Researcher: The surface our antibody Fv covers is a patch of helices and neighbouring loops on a transglycosylase-like protein with an SLT domain, from Pseudorhodoferax soli.

The target sequence, possibly just one domain, is: MYGIALQESQLTIGRTALPYPWTLNVGGRPERHRDAQAARAALRRYLRAGLTNVDCGPMQVNWRWHQDRLQTVERALDPYINLDVGAQLLADLRRTHGDWRLAIQLYHAGNLNTAERRGRAQRYLASVERRLQRHGHTLAAAIAEQSDGPGARRV

The starting heavy and light chains are: VH: EVQLVESGAEVVKPGASVKMSCKASGYTFTHHAMHWIKQTPGQGLEWIGAIRPYNGKTSYTQKFKVKATLTSDKSSSTAYMQLSSLTSEDSAVYFCARNIEMRNSPLLYWGQGTSVTVSS VL: DIVMTQSPASLTVSLGQRATISCRASKSVNDNGNDLLHWYQQRPGQPPKLLIYLASLKLSGVPARFNGSGSGTDFTLNIHPVEEEDAATYYCQHSFDGRYTFGSGTKLEIK

Modelled complex:
């Protein structure tokens, strides 16, 4: 989960650095906003214009696919709610598919039914693994930490 | 584990109404729509509609807009369907179901079904 | 209002052979690169069980002999080699535009 948050928000590497929360990605184009109000206003404008393919917040949760989890613009761009939603989504993907690497790939790509999506998913997984390695972690070690049962660290 | 437990079988008279329930557990109830499906012998599966618990919004197949009313109770993680003005054509098994992780995705978790028999 | 045409209505196949089930939508169920077409298996007295979603993606635990293919409007479920436990009714279903419509079903029998 931590490596995914670092990748999605491109936050600086640090001891307890949190993902930059005021981040949107609109159809592949990243946007960083100065504060919560600016990010929420931008998201509202996109949604009113019918642009729903927007990745929201520190976990870059996609509005088009996961609107039922996000529910409102305020929730989508609340850093703690967004992190919880992203973590829950990843855990649900792992439960459905039984494999953390596949869950991370599906989290990013949505599905793997085309070569383009498989390519994006592989690049994303490799990027997550590189970021974990730079912080002295491996994906296997991060997975082991998540297997501690109820109340495990945020993924 | 995700579980959907439906209320028990109903035998009802024509013209009456029936309300059935679907209790959800093992996930955050407000994060997913709840779907309802009718199954009759020979007619197969028919999607009735869905409700989104977090805001109460519903959608229905046109055939069921008058027949069915979907509600939910967030505090008990329970979805409800009421069928009105029952006829013999309403005799069926009714399933509640939850979709996979994404909007407009398939139905992964199913209740055991509620049998409704409308006897004349 | 997408009409789903599923064929055949019933199919009898010898053990070890191939079962082929077809599903056609009256218009495309592709949404932004995703074919929103899914396949279910239902045994008598049980709720439907999801096998394949997004045309070709198998759920964890679905046997390798089940394969989904197709795109746009034309989709196929193949079961090869057919085993005794595959006797069931199979449904296709689209979820395009927030609407959920099932095919009429295909009853598979093993002889």
């Amino acid at each position: 989960m931590y490596g995914i948050a670092l990748q999605e928000s491109q936050l600086t590497i640090g001891r307890t650095a949190l993902p930059y929360p005021w981040t949107l990605n609109v159809g592949g184009r990243p946007e960083r906003h100065r504060d919560a109000q600016a990010a929420r206003a931008a998201l509202r404008r996109y949604l009113r214009a019918g642009l729903t393919n927007v990745d929201c917040g520190p976990m870059q949760v996609n509005w088009r696919w996961h609107q039922d989890r996000l529910q409102t613009v305020e929730r989508a761009l609340d850093p703690y709610i967004n992190l919880d939603v992203g973590a829950q989504l990843l855990a649900d993907l792992r439960r459905t598919h039984g494999d953390w690497r596949l869950a991370i790939q599906l989290y990013h790509a949505g599905n793997l039914n085309t070569a383009e999506r498989r390519g994006r998913a592989q690049r994303y997984l490799a990027s997550v693994e590189r970021r974990l390695q730079r912080h002295g972690h491996t994906l296997a070690a991060a997975i082991a930490e998540q297997s501690d049962g109820p109340g495990a660290r945020r993924v | 584990e995700v579980q959907l437990v439906e209320s028990g079988a109903e035998v009802v008279k024509p013209g009456a109404s029936v309300k059935m329930s679907c209790k959800a557990s093992g996930y955050t109830f407000t994060h997913h729509a709840m779907h309802w499906i009718k199954q009759t012998p020979g007619q197969g599966l028919e999607w009735i509609g869905a409700i989104r618990p977090y805001n109460g919004k519903t959608s229905y197949t046109q055939k069921f807009k008058v027949k069915a009313t979907l509600t939910s109770d967030k505090s008990s993680s329970t979805a409800y369907m009421q069928l009105s003005s029952l006829t013999s054509e309403d005799s069926a098994v009714y399933f509640c179901a939850r979709n996979i992780e994404m909007r407009n995705s398939p139905l992964l978790y199913w209740g055991q079904g509620t049998s409704v028999t409308v006897s004349s | 209002d997408i009409v789903m045409t599923q064929s055949p209505a019933s199919l009898t196949v010898s053990l070890g052979q191939r079962a082929t089930i077809s599903c056609r939508a009256s218009k495309s169920v592709n949404d932004n690169g995703n074919d929103l077409l899914h396949w279910y298996q239902q045994r008598p007295g049980q709720p439907p069980k999801l096998l394949i979603y997004l045309a070709s993606l198998k759920l964890s635990g679905v046997p390798a002999r089940f394969n989904g293919s197709g795109s746009g409007t034309d989709f196929t479920l193949n079961i090869h080699p057919v085993e005794e436990e595959d006797a069931a009714t199979y449904y296709c279903q689209h979820s395009f535009d927030g609407r959920y419509t099932f095919g009429s079903g295909t009853k598979l029998e093993i002889k």

How do they meet?

Modeller: Every structure and effect on binding here is computed, not measured. Numbering runs sequentially along each chain, with no antibody scheme. Heavy-chain CDR-H3 lies against the target's W65 to D68 and L89, D92, L93 and T96, while CDR-H1 and CDR-H2 reach its D68, R69 and Q71. The light chain meets target R64, H97, N111 and N113.

Researcher: Would heavy-chain Y54Q outcompete the starting design?

Modeller: No, it is predicted to lose badly. The CDR-H2 tyrosine rests against target D68 and Q71, whereas the glutamine variant has no reliable placement. A flexible polar side chain may be a poor substitute for that broad ring.

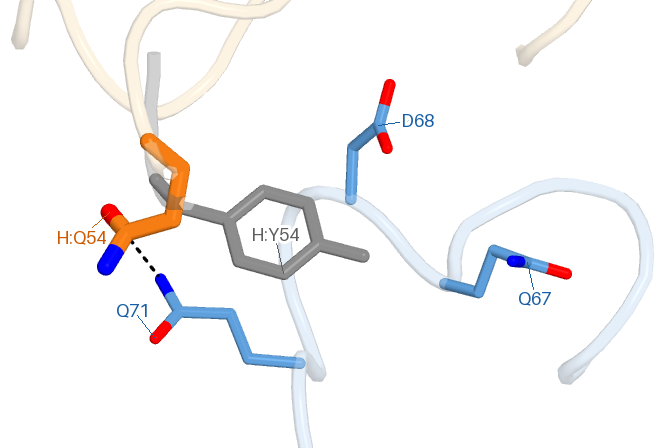
Heavy-chain Y54Q near target Q67, D68 and Q71, with the old side chain gray, the new one orange and target residues blue. Dashes in these pictures mark polar contacts in a single prediction; the text goes by what most predictions agree on, which may be fewer bonds.

Researcher: Assume light-chain L57I is introduced. Is binding predicted to drop?

Modeller: No, it is predicted to stay level. In CDR-L2, leucine touches target N111 and N113, and isoleucine keeps only N111. Nearby light-chain residues pick up contacts with target T96, perhaps compensating. The starting design stays.

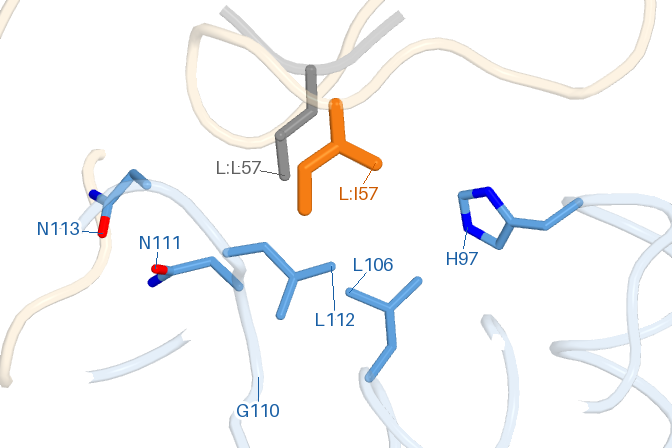
Light-chain L57I near target H97, L106 and G110 to N113.

Researcher: What happens to binding with heavy-chain T30H?

Modeller: It gets much weaker in the prediction. This CDR-H1 threonine hydrogen-bonds to target Q71 through its backbone, and with histidine the complex becomes uncertain. Histidine could make the same backbone bond, so the contact alone doesn't explain the loss.

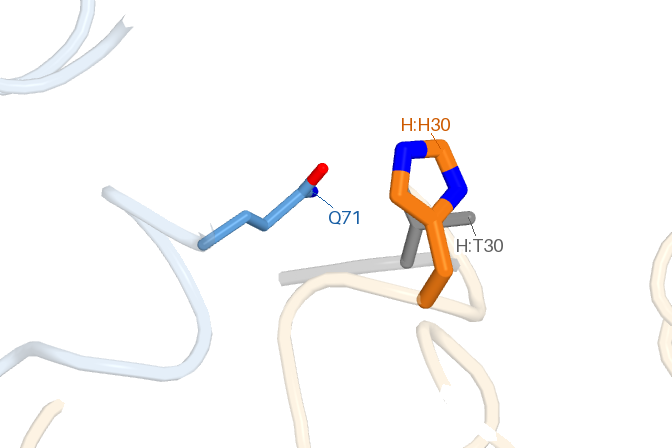
Heavy-chain T30H beside target Q71.

Researcher: Explain briefly how light-chain Y53I changes binding.

Modeller: It sharply erodes predicted binding. This framework tyrosine both leans on target H97 and hydrogen-bonds to it, while the isoleucine variant finds no dependable fit. Ring and hydroxyl go together, so either or both could matter.

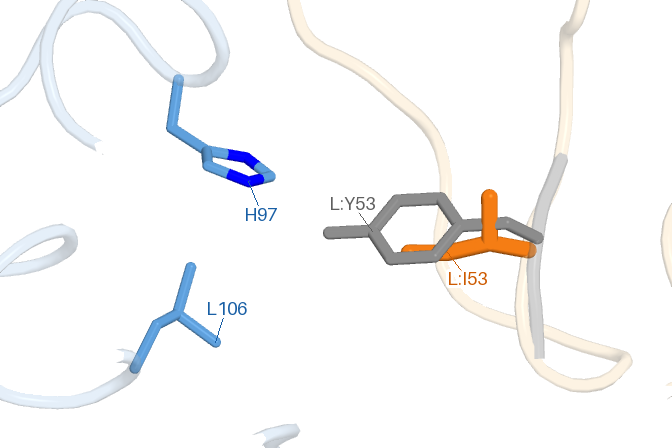
Light-chain Y53I, overlaid on the earlier pose, near target H97 and L106.

Researcher: Would light-chain N32Y outcompete the starting design?

Modeller: Yes, it is predicted to win by a wide margin. The CDR-L1 asparagine only grazes target R64 and R117, but tyrosine settles against target N53 and R64. An aromatic face suits arginine's long chain and flat tip, which may explain the gain. Elsewhere, light-chain D31 gains contact with target W65, while light-chain N34 and L54 let go of target N111. This becomes the best design so far.

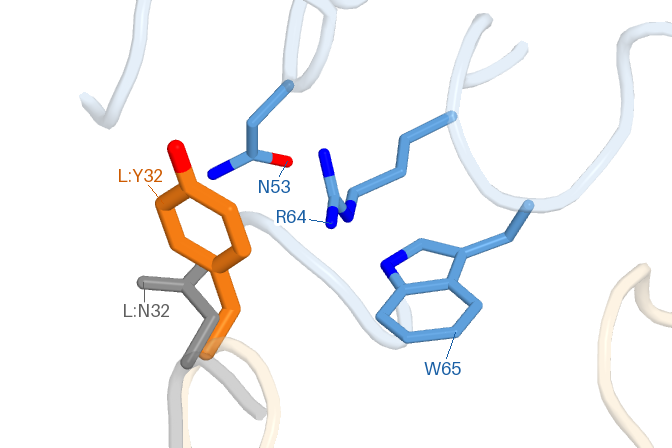
Light-chain N32Y near target N53, R64 and W65.

Researcher: Assume we add light-chain N34V. Is binding predicted to drop?

Modeller: Yes, steeply. This CDR-L1 asparagine now only brushes target W65 and A109, yet the valine variant cannot be placed with confidence. Such faint contacts don't explain it, though asparagine might support the loop's shape.

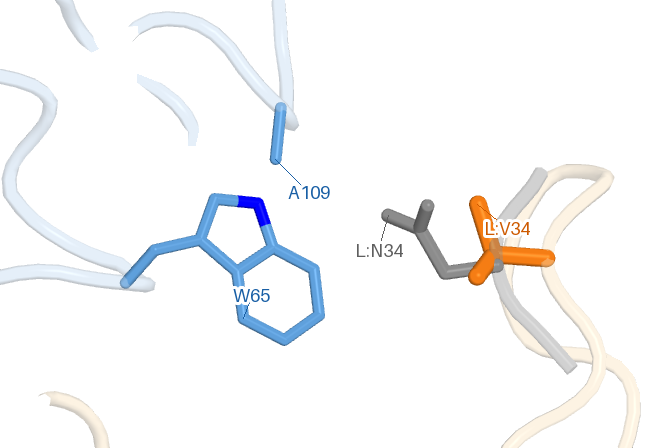
Light-chain N34V, overlaid on the earlier pose, near target W65 and A109.

Researcher: What happens if the next step is heavy-chain T28F?

Modeller: Predicted binding is roughly unchanged. The CDR-H1 threonine has no lasting contact, while phenylalanine lies against target Q88 and R154 and forms a backbone hydrogen bond with R154. But the antibody shifts, and heavy-chain E101 loses contacts with target D92, T96 and H97. The gains and losses may cancel, and T28 stays.

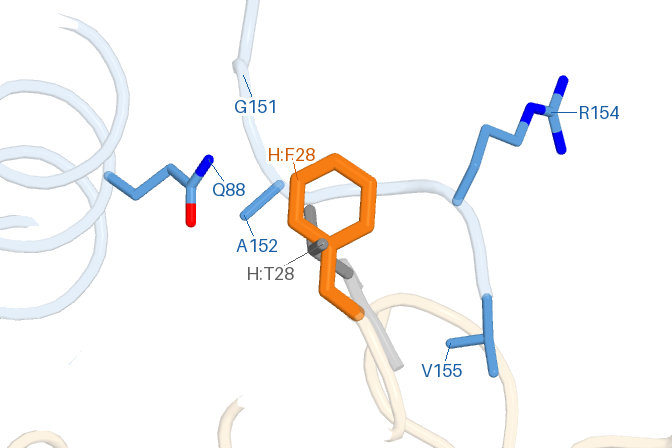
Heavy-chain T28F near target Q88, G151, A152, R154 and V155.

Researcher: How does heavy-chain Y54L change binding?

Modeller: It leaves predicted binding about as is. Leucine keeps tyrosine's contact with target Q71 but not D68. The pose moves, with CDR-L1 gaining hydrogen bonds to target N111 and heavy-chain T30 losing its bond to Q71. Given the glutamine result, this position seems to need nonpolar surface, though not necessarily a ring. Tyrosine remains.

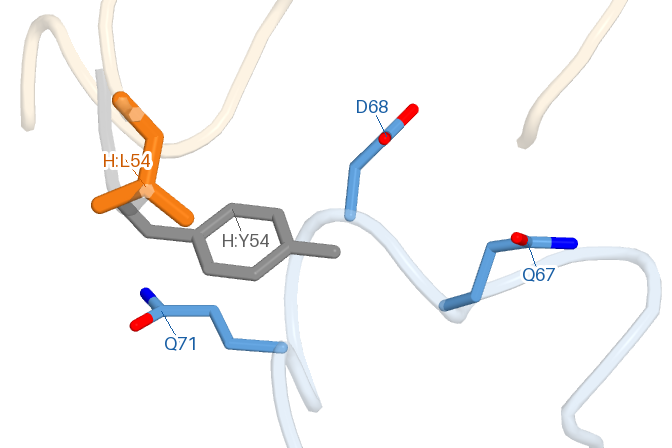
Heavy-chain Y54L near target Q67, D68 and Q71.

Researcher: Would light-chain N34F outcompete the best design so far?

Modeller: No, it is predicted to fall far behind. Asparagine's slight contact with target W65 and A109 gives way to a complex with no trustworthy arrangement. Both a small and a large hydrophobic replacement fare badly, so I infer that asparagine's polarity or backbone preferences matter.

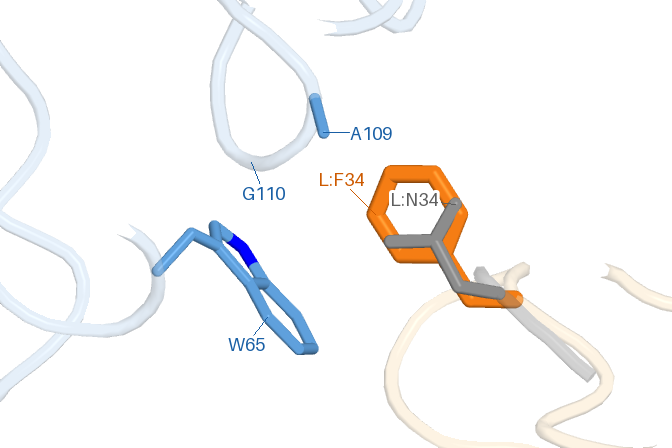
Light-chain N34F, overlaid on the earlier pose, near target W65, A109 and G110.

Researcher: Assume heavy-chain E101Y is introduced. Is binding predicted to drop?

Modeller: No, it is predicted to rise. The CDR-H3 glutamate sits against target L89, D92, L93 and T96, hydrogen-bonding to T96 and H97. Tyrosine gives up those bonds, still covers L89, D92 and L93, and bonds through its backbone to target H66. An uncharged ring plausibly suits two leucines and an aspartate better than a negative charge does. The pose also shifts, and light-chain Y32 and G33 gain backbone hydrogen bonds to target R117 and N111, respectively. This replacement joins light-chain N32Y in the best design so far.

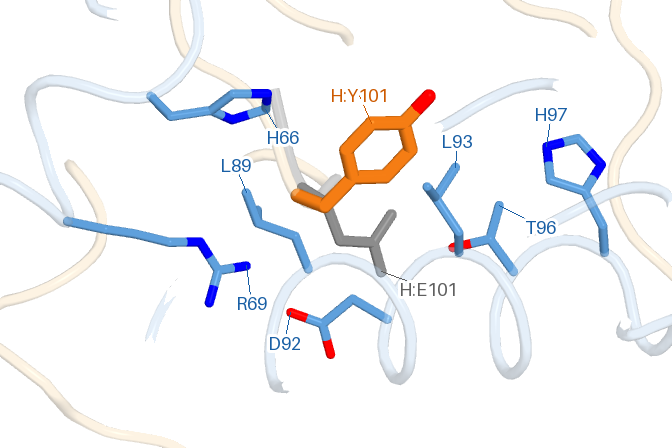
Heavy-chain E101Y near target H66, R69, L89, D92, L93, T96 and H97.

Researcher: What happens to binding with heavy-chain P106G?

Modeller: It improves in the prediction. Neither residue has a stable target contact at this CDR-H3 position, so the effect is presumably indirect: glycine may let the loop settle in a way proline forbids. Heavy-chain Y101 now reaches target T96 and light-chain G33 bonds to target N113, although a few other contacts go. Glycine is carried forward too.

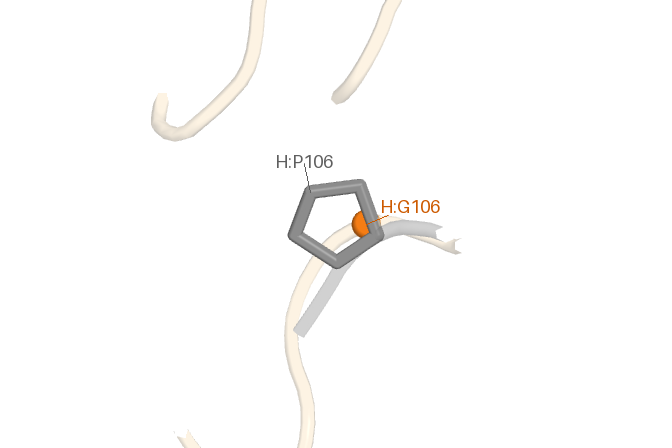
Heavy-chain P106G, with no target residue close enough to draw.

Researcher: Explain how heavy-chain A33T changes binding.

Modeller: Predicted binding hardly moves. The CDR-H1 alanine skims target D68, and threonine hydrogen-bonds to it. Such a bond may only replace one with water, and alanine stays.

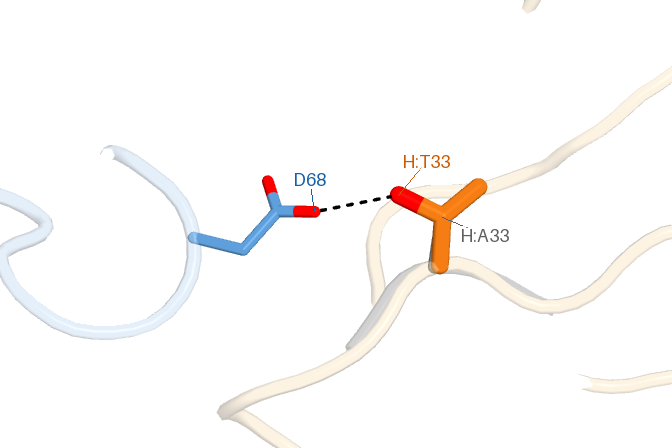
Heavy-chain A33T beside target D68.

Researcher: Would light-chain S60L outcompete the best design so far?

Modeller: Plausibly not; they are predicted to be evenly matched. Both CDR-L2 residues touch target H97 and make a backbone hydrogen bond with target T96, which needs no particular side chain. Leucine adds target G98, while light-chain G33 loses its bond to N113. Serine remains.

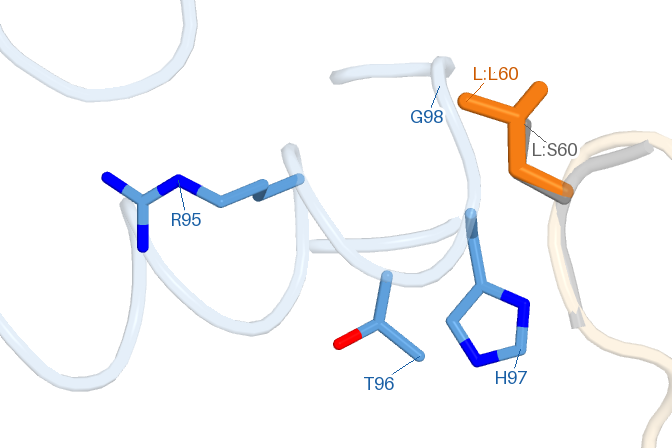
Light-chain S60L near target R95, T96, H97 and G98.

Researcher: Assume light-chain L59M is introduced. Is binding predicted to drop?

Modeller: No, it is predicted to hold steady. The CDR-L2 leucine scarcely reaches target T96, whereas the longer methionine rests on it, as light-chain Y53 now does. That extra contact seems to add little, and leucine stays.

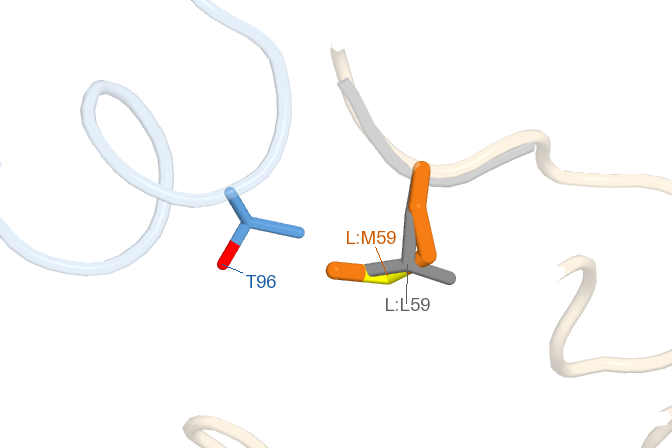
Light-chain L59M beside target T96.

Researcher: What happens with heavy-chain Y101H?

Modeller: Very little, as far as predicted binding goes. Tyrosine by now lies against target H66, L89, L93 and T96, with a backbone hydrogen bond to R69. Histidine keeps that bond and both leucines but loses H66 and T96. A smaller ring covering the leucines appears sufficient, though tyrosine is retained.

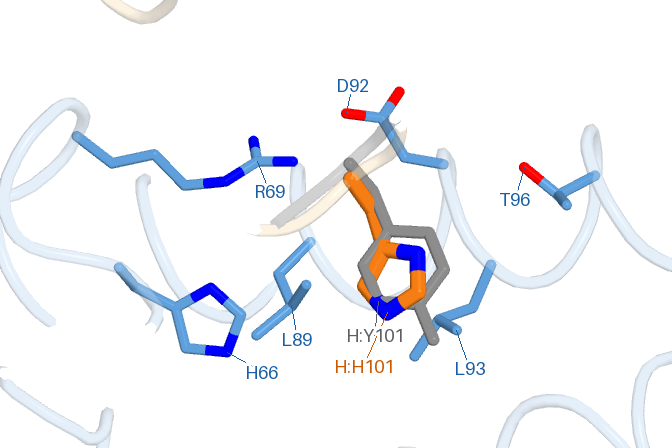
Heavy-chain Y101H near target H66, R69, L89, D92, L93 and T96.

Researcher: How does heavy-chain H32Y change binding?

Modeller: It leaves modelled binding much the same. The CDR-H1 histidine only brushes target D68, R69 and D92, while tyrosine hydrogen-bonds to R69 and D92. Stripping water from those charges may cost what the bonds return. This step isn't kept.

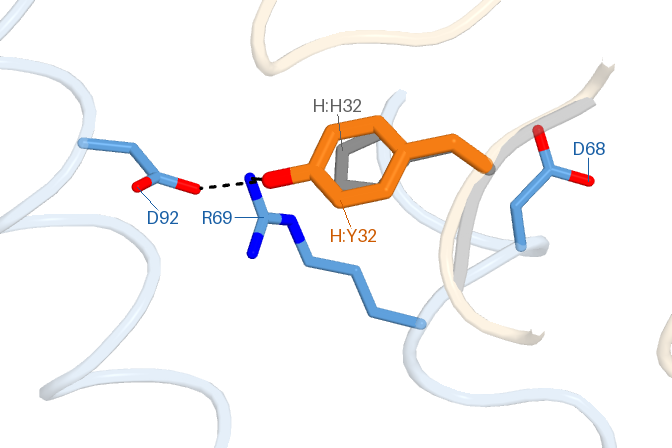
Heavy-chain H32Y near target D68, R69 and D92.

Researcher: Would light-chain D35E outcompete the best design so far?

Modeller: Plausibly not; the prediction is about a tie. Either acid in CDR-L1 makes only glancing contact with target N113. Elsewhere, heavy-chain T28 gains a hydrogen bond to target Q88 and light-chain G33 loses its bond to N113. Aspartate stays.

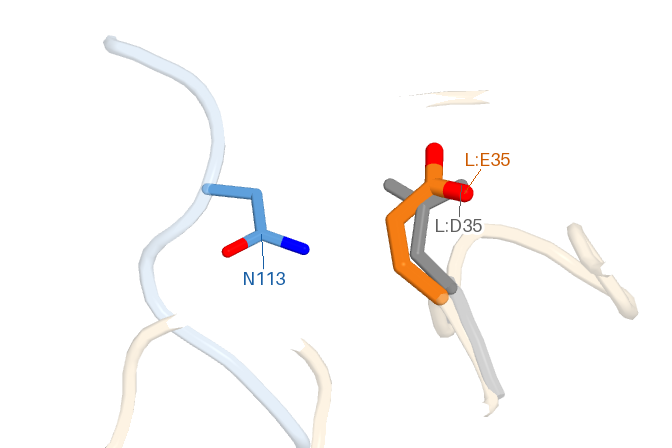
Light-chain D35E beside target N113.

Researcher: Which design is best overall?

Modeller: The one with light-chain N32Y and heavy-chain E101Y and P106G. It is predicted to bind far better than the start, with a confidently modelled interface.

Its sequences are: VH: EVQLVESGAEVVKPGASVKMSCKASGYTFTHHAMHWIKQTPGQGLEWIGAIRPYNGKTSYTQKFKVKATLTSDKSSSTAYMQLSSLTSEDSAVYFCARNIYMRNSGLLYWGQGTSVTVSS VL: DIVMTQSPASLTVSLGQRATISCRASKSVNDYGNDLLHWYQQRPGQPPKLLIYLASLKLSGVPARFNGSGSGTDFTLNIHPVEEEDAATYYCQHSFDGRYTFGSGTKLEIK

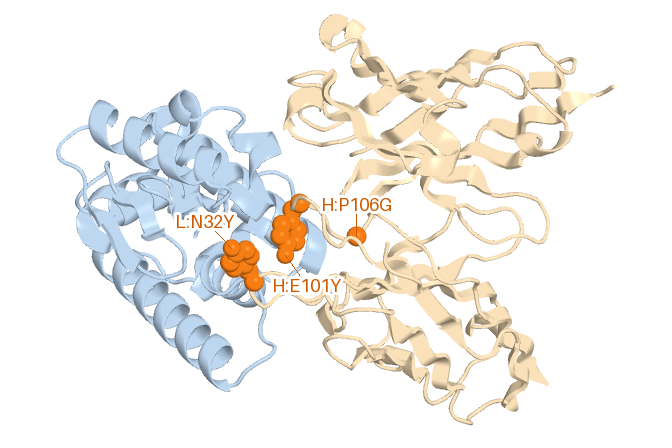
The whole final complex, with the target pale blue, the antibody pale orange and the side chains that differ from the start as orange spheres.

Researcher: So what does this target want from a binder?

Modeller: The predictions favor rings at three sites: tyrosine at light-chain 32 against target N53 and R64, tyrosine at light-chain 53 against target H97, and tyrosine or histidine at heavy-chain 101 over target L89 and L93. They also favor tyrosine or leucine at heavy-chain 54 beside target Q71, and glycine over proline at heavy-chain 106.

In the modelled interface, heavy-chain M102 and R103 and light-chain D31, N34 and L36 gather around target W65. Heavy-chain R103 forms a salt bridge with target D68, and light-chain D31 forms one with target R64. Neither of those antibody residues is varied here, so their importance is inferred from structure.

The predictions argue against hydrophobic replacements for light-chain N34, isoleucine at light-chain 53, glutamine at heavy-chain 54 and histidine for heavy-chain T30. Extra hydrogen bonds from heavy-chain 32 or 33, or extra contact from light-chain 59 or 60, bring no clear predicted gain. What they favor is keeping the polar light-chain N34 and heavy-chain T30 while covering the target's R64, H97 and leucine pair with rings.